# Fitting a nanobody to a DUF427 protein

A surface that mixes aromatic rings, charged side chains and exposed backbone poses a double problem: a binder has to cover the nonpolar patches while finding hydrogen-bond partners for the polar groups it buries. The site considered here, on a DUF427 domain-containing protein from Ferroplasma sp., was such a surface.

Target sequence: MVHKIDYEKNGHHITVSPLKGRIKITLDGNTLAESTHALELKEDGYEKVYYIPLKDVKAEVIRSGTRTVCHYKGKASYYSMKLNDRIVKDAIWQYSDPSPEFTVLKDYVSFYTKNIDHVEISEE

Starting nanobody: QVQLQESGGGLVQPGGSLRLSCAASGDVFSINAVGWYRQSPGKQRELVATIDLGPPGTHVYSVKGRFTISRENAKNAWYLQMNSLKPEDTGVYYCHAIDNFWEDSWGQGTQVTVSS

Structure prediction before any mutation:
């Protein structure tokens, strides 16, 4: 079953589709997340973003007080990540109160690329 | 708390241009999004343009190509440039901010009248 979104407004285009296969995200040899239920989000003006179910995050996370908003995707909250006795502040975001068009994202998170070493995608 | 003050409204002829300003004071570093809304007589307040800081990065949105929102960080100010104005653009224009607790702040509004 595919929860594909194909959103367009005033020439701004966003798609969300299931990522086939297994995704694994690592930093310094540590698995941060691993899932067969990830989503791929493509948005004009941005690099492709992978969304992973929050339940599939393996890194130790701390809910942050930081909150932001995107007019298209909704309200975003953040997690800091605890890794090897250091804290990576606001490394992970979640559209925890998404716009109606993007409710599929509610229970998913994504990582800022500067806070990961490798994204591995393998066929399942 | 954030306080917002709009300026730059007034009377302008059709085809003219106008630049609205929104100055923020108070806890300005907590601001995540600023938008411009307008309210025409007898209608509900409607979105015109936004600039927000949602992930993965800054988003800029405008309902009409004739309108452009911009930000001047040094002054904690946001602008709405309105070009090729039409009589239907007449209304009260409001600056709107959302902070890092998702709490709204509104300015008092500035009147824009497009008429000969």
């Amino acid at each position: 079953m595919v929860h594909k979104i194909d959103y367009e407004k005033n020439g701004h285009h966003i798609t969300v589709s299931p990522l086939k296969g297994r995704i694994k995200i690592t930093l310094d040899g540590n698995t941060l997340a691993e899932s067969t239920h990830a989503l791929e989000l493509k948005e004009d003006g941005y690099e492709k973003v992978y969304y992973i179910p929050l339940k599939d995050v393996k890194a130790e996370v701390i809910r942050s007080g930081t909150r932001t908003v995107c007019h298209y995707k909704g309200k975003a909250s953040y997690y800091s990540m605890k890794l090897n006795d250091r804290i990576v502040k606001d490394a992970i975001w979640q559209y925890s109160d998404p716009s109606p068009e993007f409710t599929v994202l509610k229970d998913y998170v994504s990582f800022y690329t500067k806070n990961i070493d490798h994204v591995e995608i393998s066929e399942e | 708390q954030v306080q917002l003050q709009e300026s730059g409204g007034g009377l302008v002829q059709p085809g003219g241009s106008l630049r609205l300003s929104c100055a923020a004071s108070g806890d300005v570093f907590s601001i995540n999004a600023v938008g411009w809304y307008r309210q025409s007589p007898g209608k509900q307040r409607e979105l015109v343009a936004t600039i927000d800081l949602g992930p993965p990065g800054t988003h800029v949105y405008s309902v009409k190509g004739r309108f452009t929102i911009s930000r001047e960080n040094a002054k904690n100010a946001w602008y709405l440039q309105m070009n090729s104005l039409k009589p239907e653009d007449t209304g009260v224009y409001y600056c709107h901010a959302i902070d890092n607790f998702w709490e709204d702040s509104w300015g008092q509004g500035t009147q824009v009248t497009v008429s000969s």

All structures and binding outcomes came from calculation, not experiment. Residues were numbered sequentially along each chain, without an antibody numbering scheme. Each mutant was made from the best design so far, the incumbent, and compared with it.

At the start, the nanobody's second binding loop, CDR2, lay against target V69, C70 and H71 and the target aromatics Y46, Y78, W93 and Y95. Nanobody N32 and W102 engaged target R67 and T68, while framework residue Y61 reached target N10, H71 and Y72.

## P56L and G57V

Computed binding fell sharply with P56L and G57V. Nanobody P56 had rested on target Y46 and W93, and G57 had grazed Y46. The mutant could not be placed reliably, so its contacts were unknown. Replacing both a rigid proline and a flexible glycine may have changed the loop's shape.

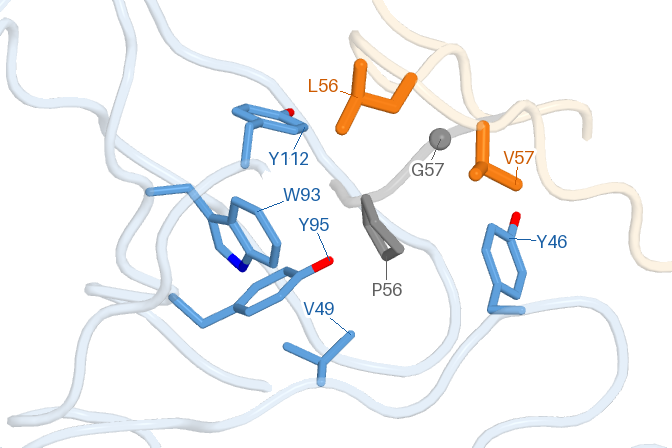
P56L and G57V overlaid on the earlier pose, with old side chains gray, new ones orange and target residues, including Y46 and W93, blue. Each close-up shows one of several predicted models, with close polar atoms joined by dashes; only those that persist from model to model count as bonds in the text.

## G54S and P56G

G54S with P56G ranked about level with the incumbent, which stayed. Nanobody G54 had formed a backbone hydrogen bond with target V69, whereas S54 only brushed that region, and G56 gave up proline's aromatic packing. New hydrogen bonds from nanobody V60 to target Y46 and from nanobody Y61 to target K9 may have compensated.

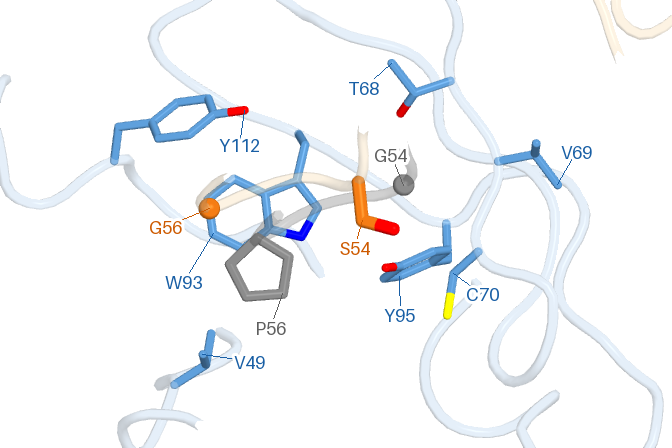
G54S and P56G with target V69, C70, W93 and Y112.

## A33G and P55S

The calculation strongly disfavored A33G with P55S. Nanobody A33 had made only glancing contact with target V69, but P55 had nestled among target A76, Y78, W93 and Y95. No dependable pose emerged. A small polar serine plausibly suited those rings less than proline did, although the two mutations were not separated.

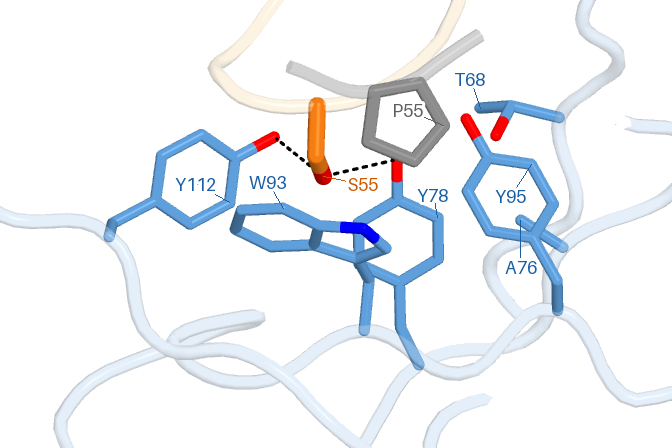
P55S among target A76, Y78, W93 and Y95.

## L53E and F101D

Predicted binding was stronger with L53E and F101D, and both were carried forward. The contacts did not explain why. Nanobody residue 53 skimmed target T68, V69 and Y78 before and after, while D101 lost the faint contact that F101 had with target R67. Added negative charge might have suited a site bearing arginine and lysines, but no salt bridge appeared.

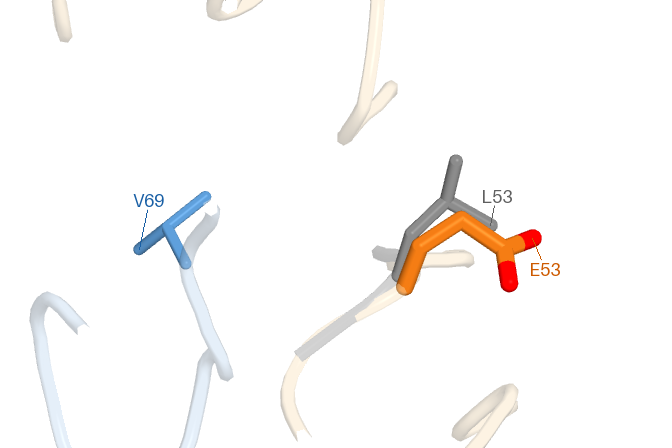
L53E beside target V69.

## G54S

G54S alone left computed binding essentially unchanged and was not kept. The nanobody exchanged its backbone hydrogen bond to target V69 for serine packing against target C70, and its P56 picked up target V49. The trade appeared to be an even one.

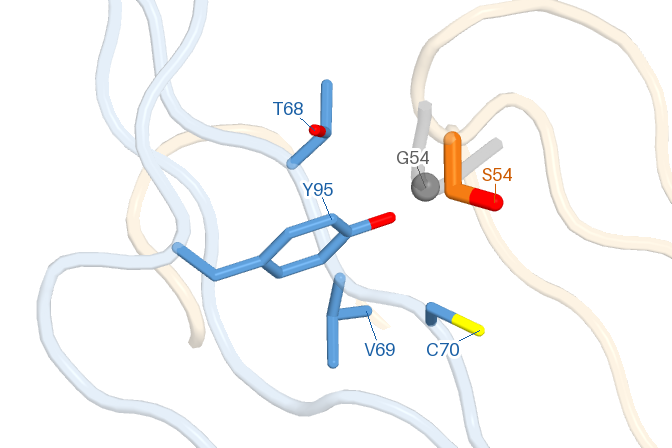
G54S with target T68, V69, C70 and Y95.

## G57P

G57P came out behind in the prediction. Where glycine had grazed target Y46, proline lay against target Y112, and other nanobody residues gained contacts with target H71 and N10. However, nanobody P56 lost target W93. Proline restricts backbone angles, so it may have bent the loop at a cost the new contacts could not repay.

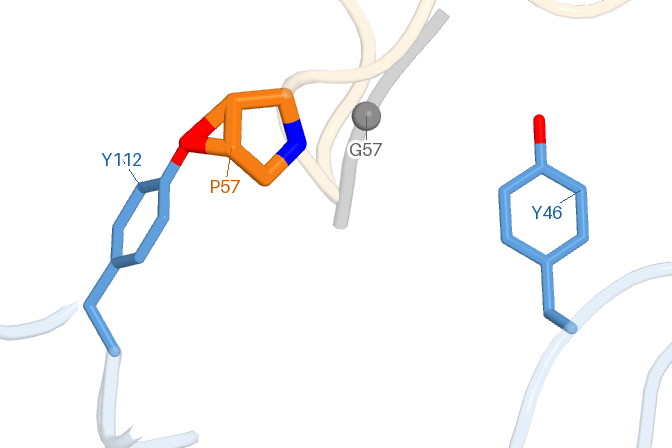
G57P with target Y46 and Y112.

## T50P

The T50P mutant ranked far lower. Nanobody T50 had leaned on target H71, and with proline there the binding geometry became uncertain. This position usually belongs to the strand leading into CDR2, which proline, lacking a backbone amide hydrogen, could have disrupted.

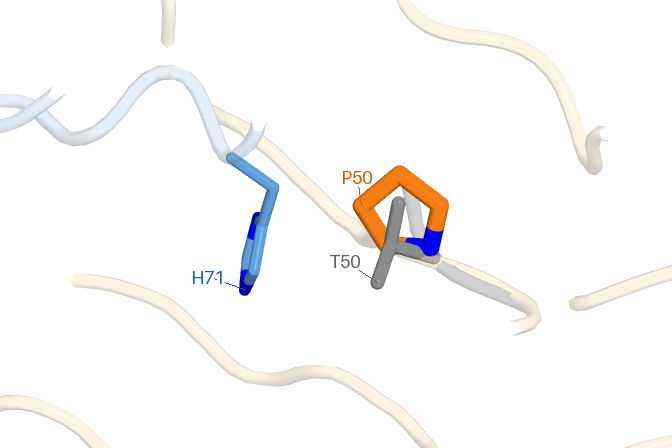
T50P beside target H71.

## E53K

E53K made little difference to predicted binding, so E53 stayed. Like glutamate, lysine only skimmed target T68 and V69, although nanobody G54 gained a backbone hydrogen bond to T68. This tolerance of a reversed charge argued against the charge at position 53 as the source of the earlier gain.

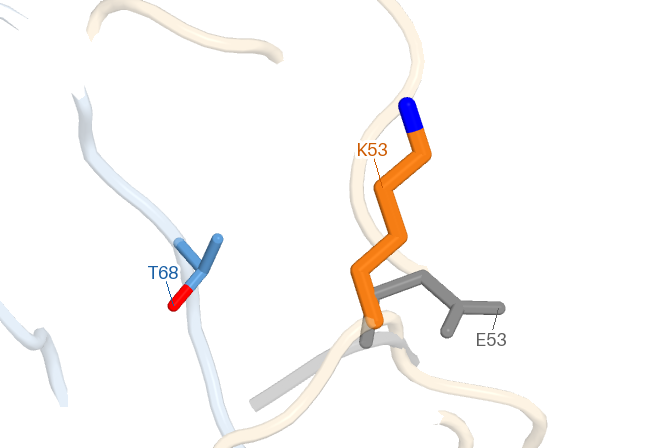
E53K beside target T68.

## H59V

With H59V, computed binding went down. Nanobody H59 had hydrogen-bonded to target E43 while touching target Y46 and C70, and valine retained only Y46. Histidine offers both a flat ring and polar nitrogens, a combination that probably suited this mixed patch better than a short hydrocarbon.

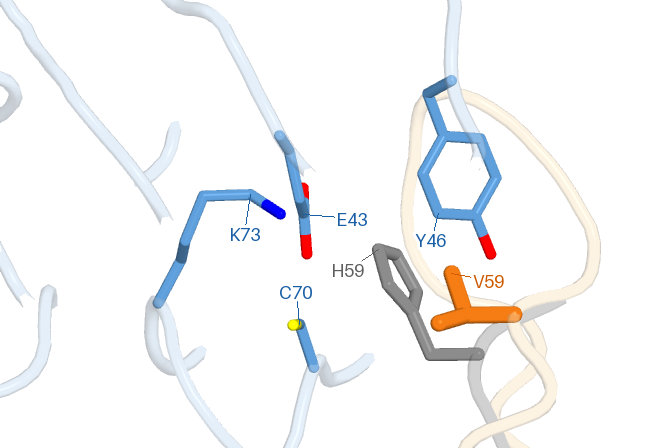
H59V with target E43, Y46, C70 and K73.

## D52N and G57R

Predicted binding was much weaker for D52N with G57R. Nanobody D52 had sat against target V69 and C70 and hydrogen-bonded to the backbone of target H71, while G57 had lain at the edge of target Y46. The mutant's placement was too uncertain to interpret. Losing the carboxylate, crowding the loop with arginine, or both could have been responsible.

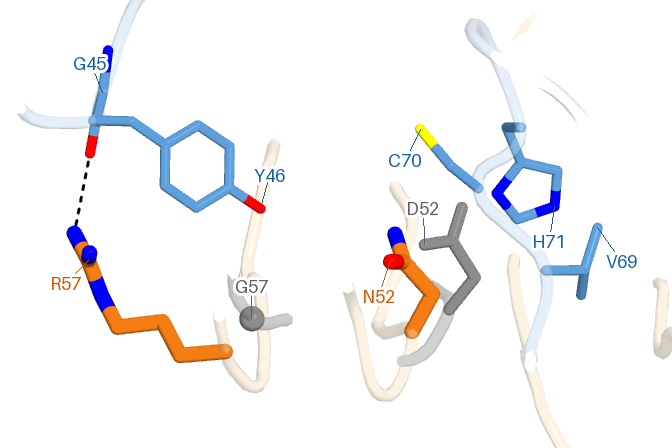
D52N and G57R with target Y46, V69, C70 and H71.

## T50P and G57T

Together, T50P and G57T came out far behind in the prediction. Nanobody P50 kept threonine's contact with target H71 and added Y72, and T57, like glycine, scarcely met target Y46. Despite further gains at target H71 and N10, nanobody H59 lost its hydrogen bond to target E43, and nanobody Y61 left target Y72. T50P had been costly alone, so G57T was not necessarily to blame.

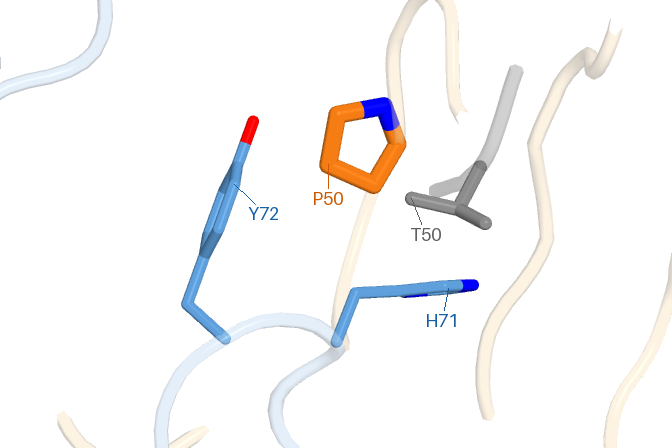
T50P with target H71 and Y72.

## P56N

P56N was heavily disfavored by the calculation. Proline's packing on target Y46 and W93 gave way to faint contacts with target V49, W93 and Y112. Neighbors loosened too: nanobody D52 lost target C70, G54 its hydrogen bond to target V69, and P55 its contact with target A76. Since glycine had been tolerated here alongside G54S, this wider disturbance seemed a likelier cause than the missing ring alone.

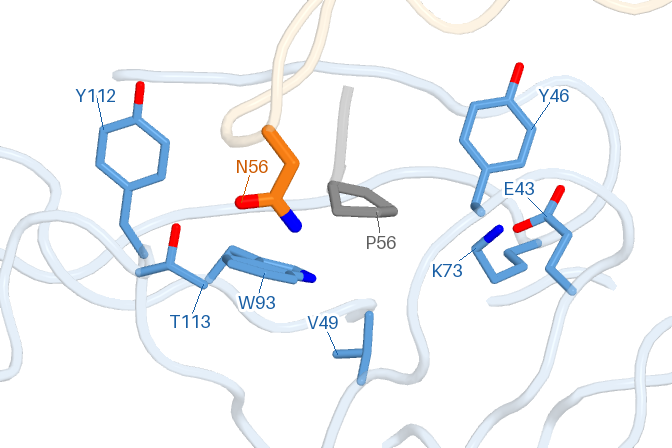
P56N with target Y46, V49, W93 and Y112.

## A33Y

A33Y ranked higher and became the incumbent. In CDR1, alanine had hardly reached target V69, whereas tyrosine packed against it, probably because the larger ring bridged a gap to this nonpolar side chain. Nanobody H59 also gained contact with target Y72, Y61 met target K9, and the backbone of S62 hydrogen-bonded to target N10.

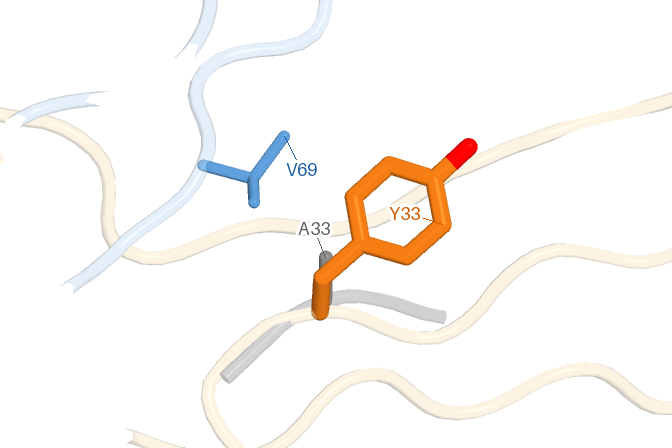
A33Y beside target V69.

## T50N and P55M

T50N with P55M sent computed binding steeply down. Nanobody T50 by then only brushed target H71, but P55 still occupied the aromatic patch, with a backbone hydrogen bond to target Y95. The mutant had no trustworthy pose. Methionine is nonpolar but lacks proline's rigidity, which may have mattered, though T50N could also have contributed.

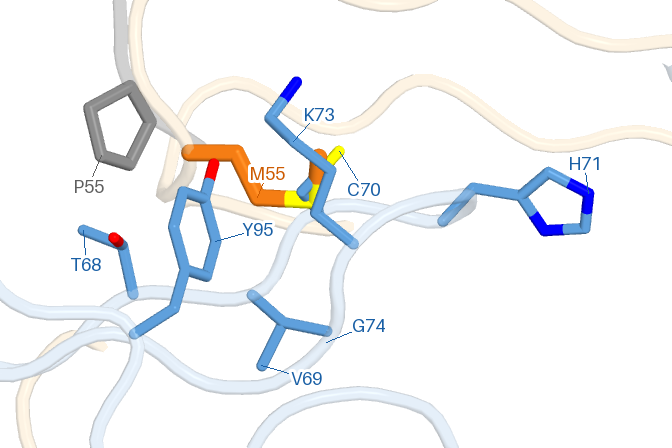
P55M overlaid on the earlier pose, with target T68, V69, C70 and Y95.

## G54S and N100S

The calculation favored G54S with N100S, and both joined the incumbent. In place of glycine's backbone bond to target V69, nanobody S54 hydrogen-bonded to target T68 and Y95 and packed against V69 and C70. In CDR3, residue 100 kept its backbone bond to target R67. Nanobody P55 lost target A76, P56 lost target W93, and Y61 lost its hydrogen bond to target N10.

Serine's new bonds offered a tempting explanation, but G54S had earlier been neutral alone. The gain may have depended on N100S or on the presence of Y33.

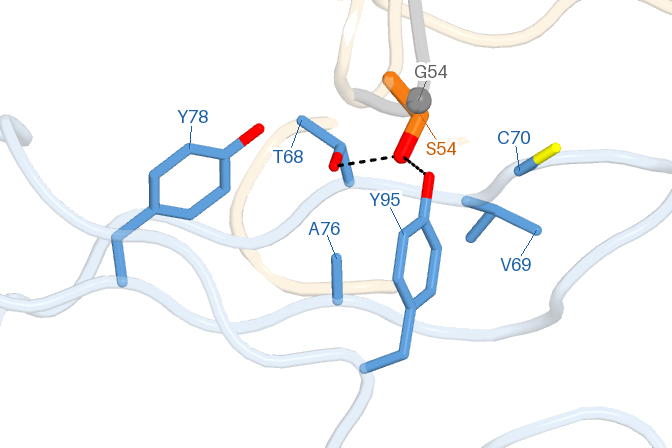
G54S among target T68, V69, C70 and Y95.

## G57P and D99N

G57P with D99N ranked far below the incumbent. Before and after, nanobody residues 57 and 99 only grazed target Y46 and R67, respectively. Elsewhere, nanobody S54 lost its hydrogen bonds to target T68 and Y95, and P56 slipped off target V49. Loop distortion by proline would fit the earlier G57P result, although D99N was never tested separately.

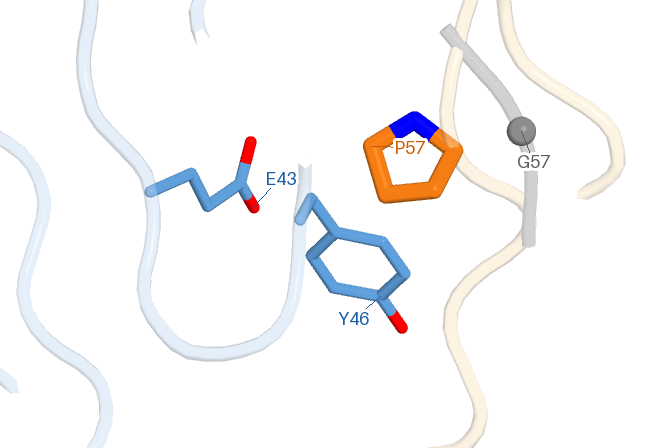
G57P with target E43 and Y46.

## S100E

Predicted binding held steady with S100E, which was not adopted. Serine and glutamate made the same backbone-to-backbone hydrogen bond with target R67, an interaction that does not use the side chain. No salt bridge formed, despite the opposite charges.

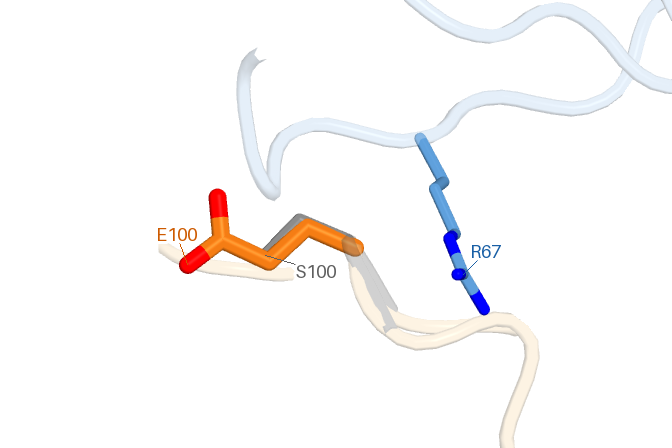
S100E beside target R67.

## The resulting design and what the target favored

The best design carried A33Y, L53E, G54S, N100S and F101D. It ranked far higher than the starting nanobody, and its interface was predicted with confidence.

Final nanobody: QVQLQESGGGLVQPGGSLRLSCAASGDVFSINYVGWYRQSPGKQRELVATIDESPPGTHVYSVKGRFTISRENAKNAWYLQMNSLKPEDTGVYYCHAIDSDWEDSWGQGTQVTVSS

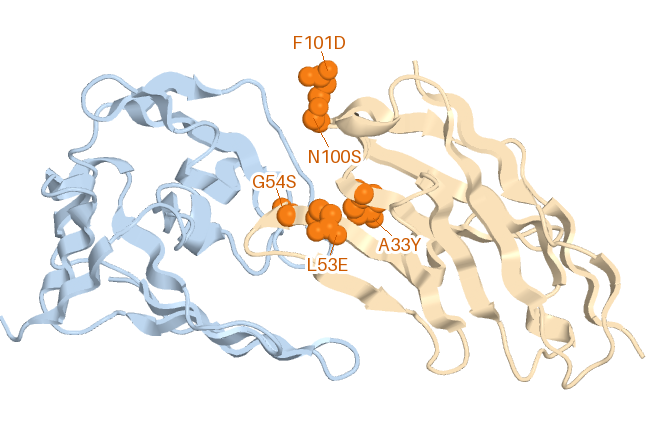
The final complex, with the target pale blue, the nanobody pale orange and side chains that differ from the start as orange spheres.

The predictions favored a CDR2 that kept its shape. Nanobody D52 bonded to the backbone of target H71, the prolines at 55 and 56 met the target's aromatic rings, and H59 combined packing with hydrogen bonds to target E43 and K73. Position 54 accepted small residues, with serine reaching target T68 and Y95 in the final setting. Outside that loop, tyrosine was preferred to alanine at 33, against target V69.

Nanobody N32, Y61, I98 and W102 also carried the modelled interface but were never varied, while positions 53 and 100 tolerated changes of charge. The calculation disfavored proline at 50 or 57, asparagine at 56 and valine at 59. Every mutant that replaced T50, P55 or G57 ranked lower, although most carried a second mutation. Overall, the predictions favored adding packing around target V69 while preserving the residues that probably shaped CDR2, even those that hardly met the target.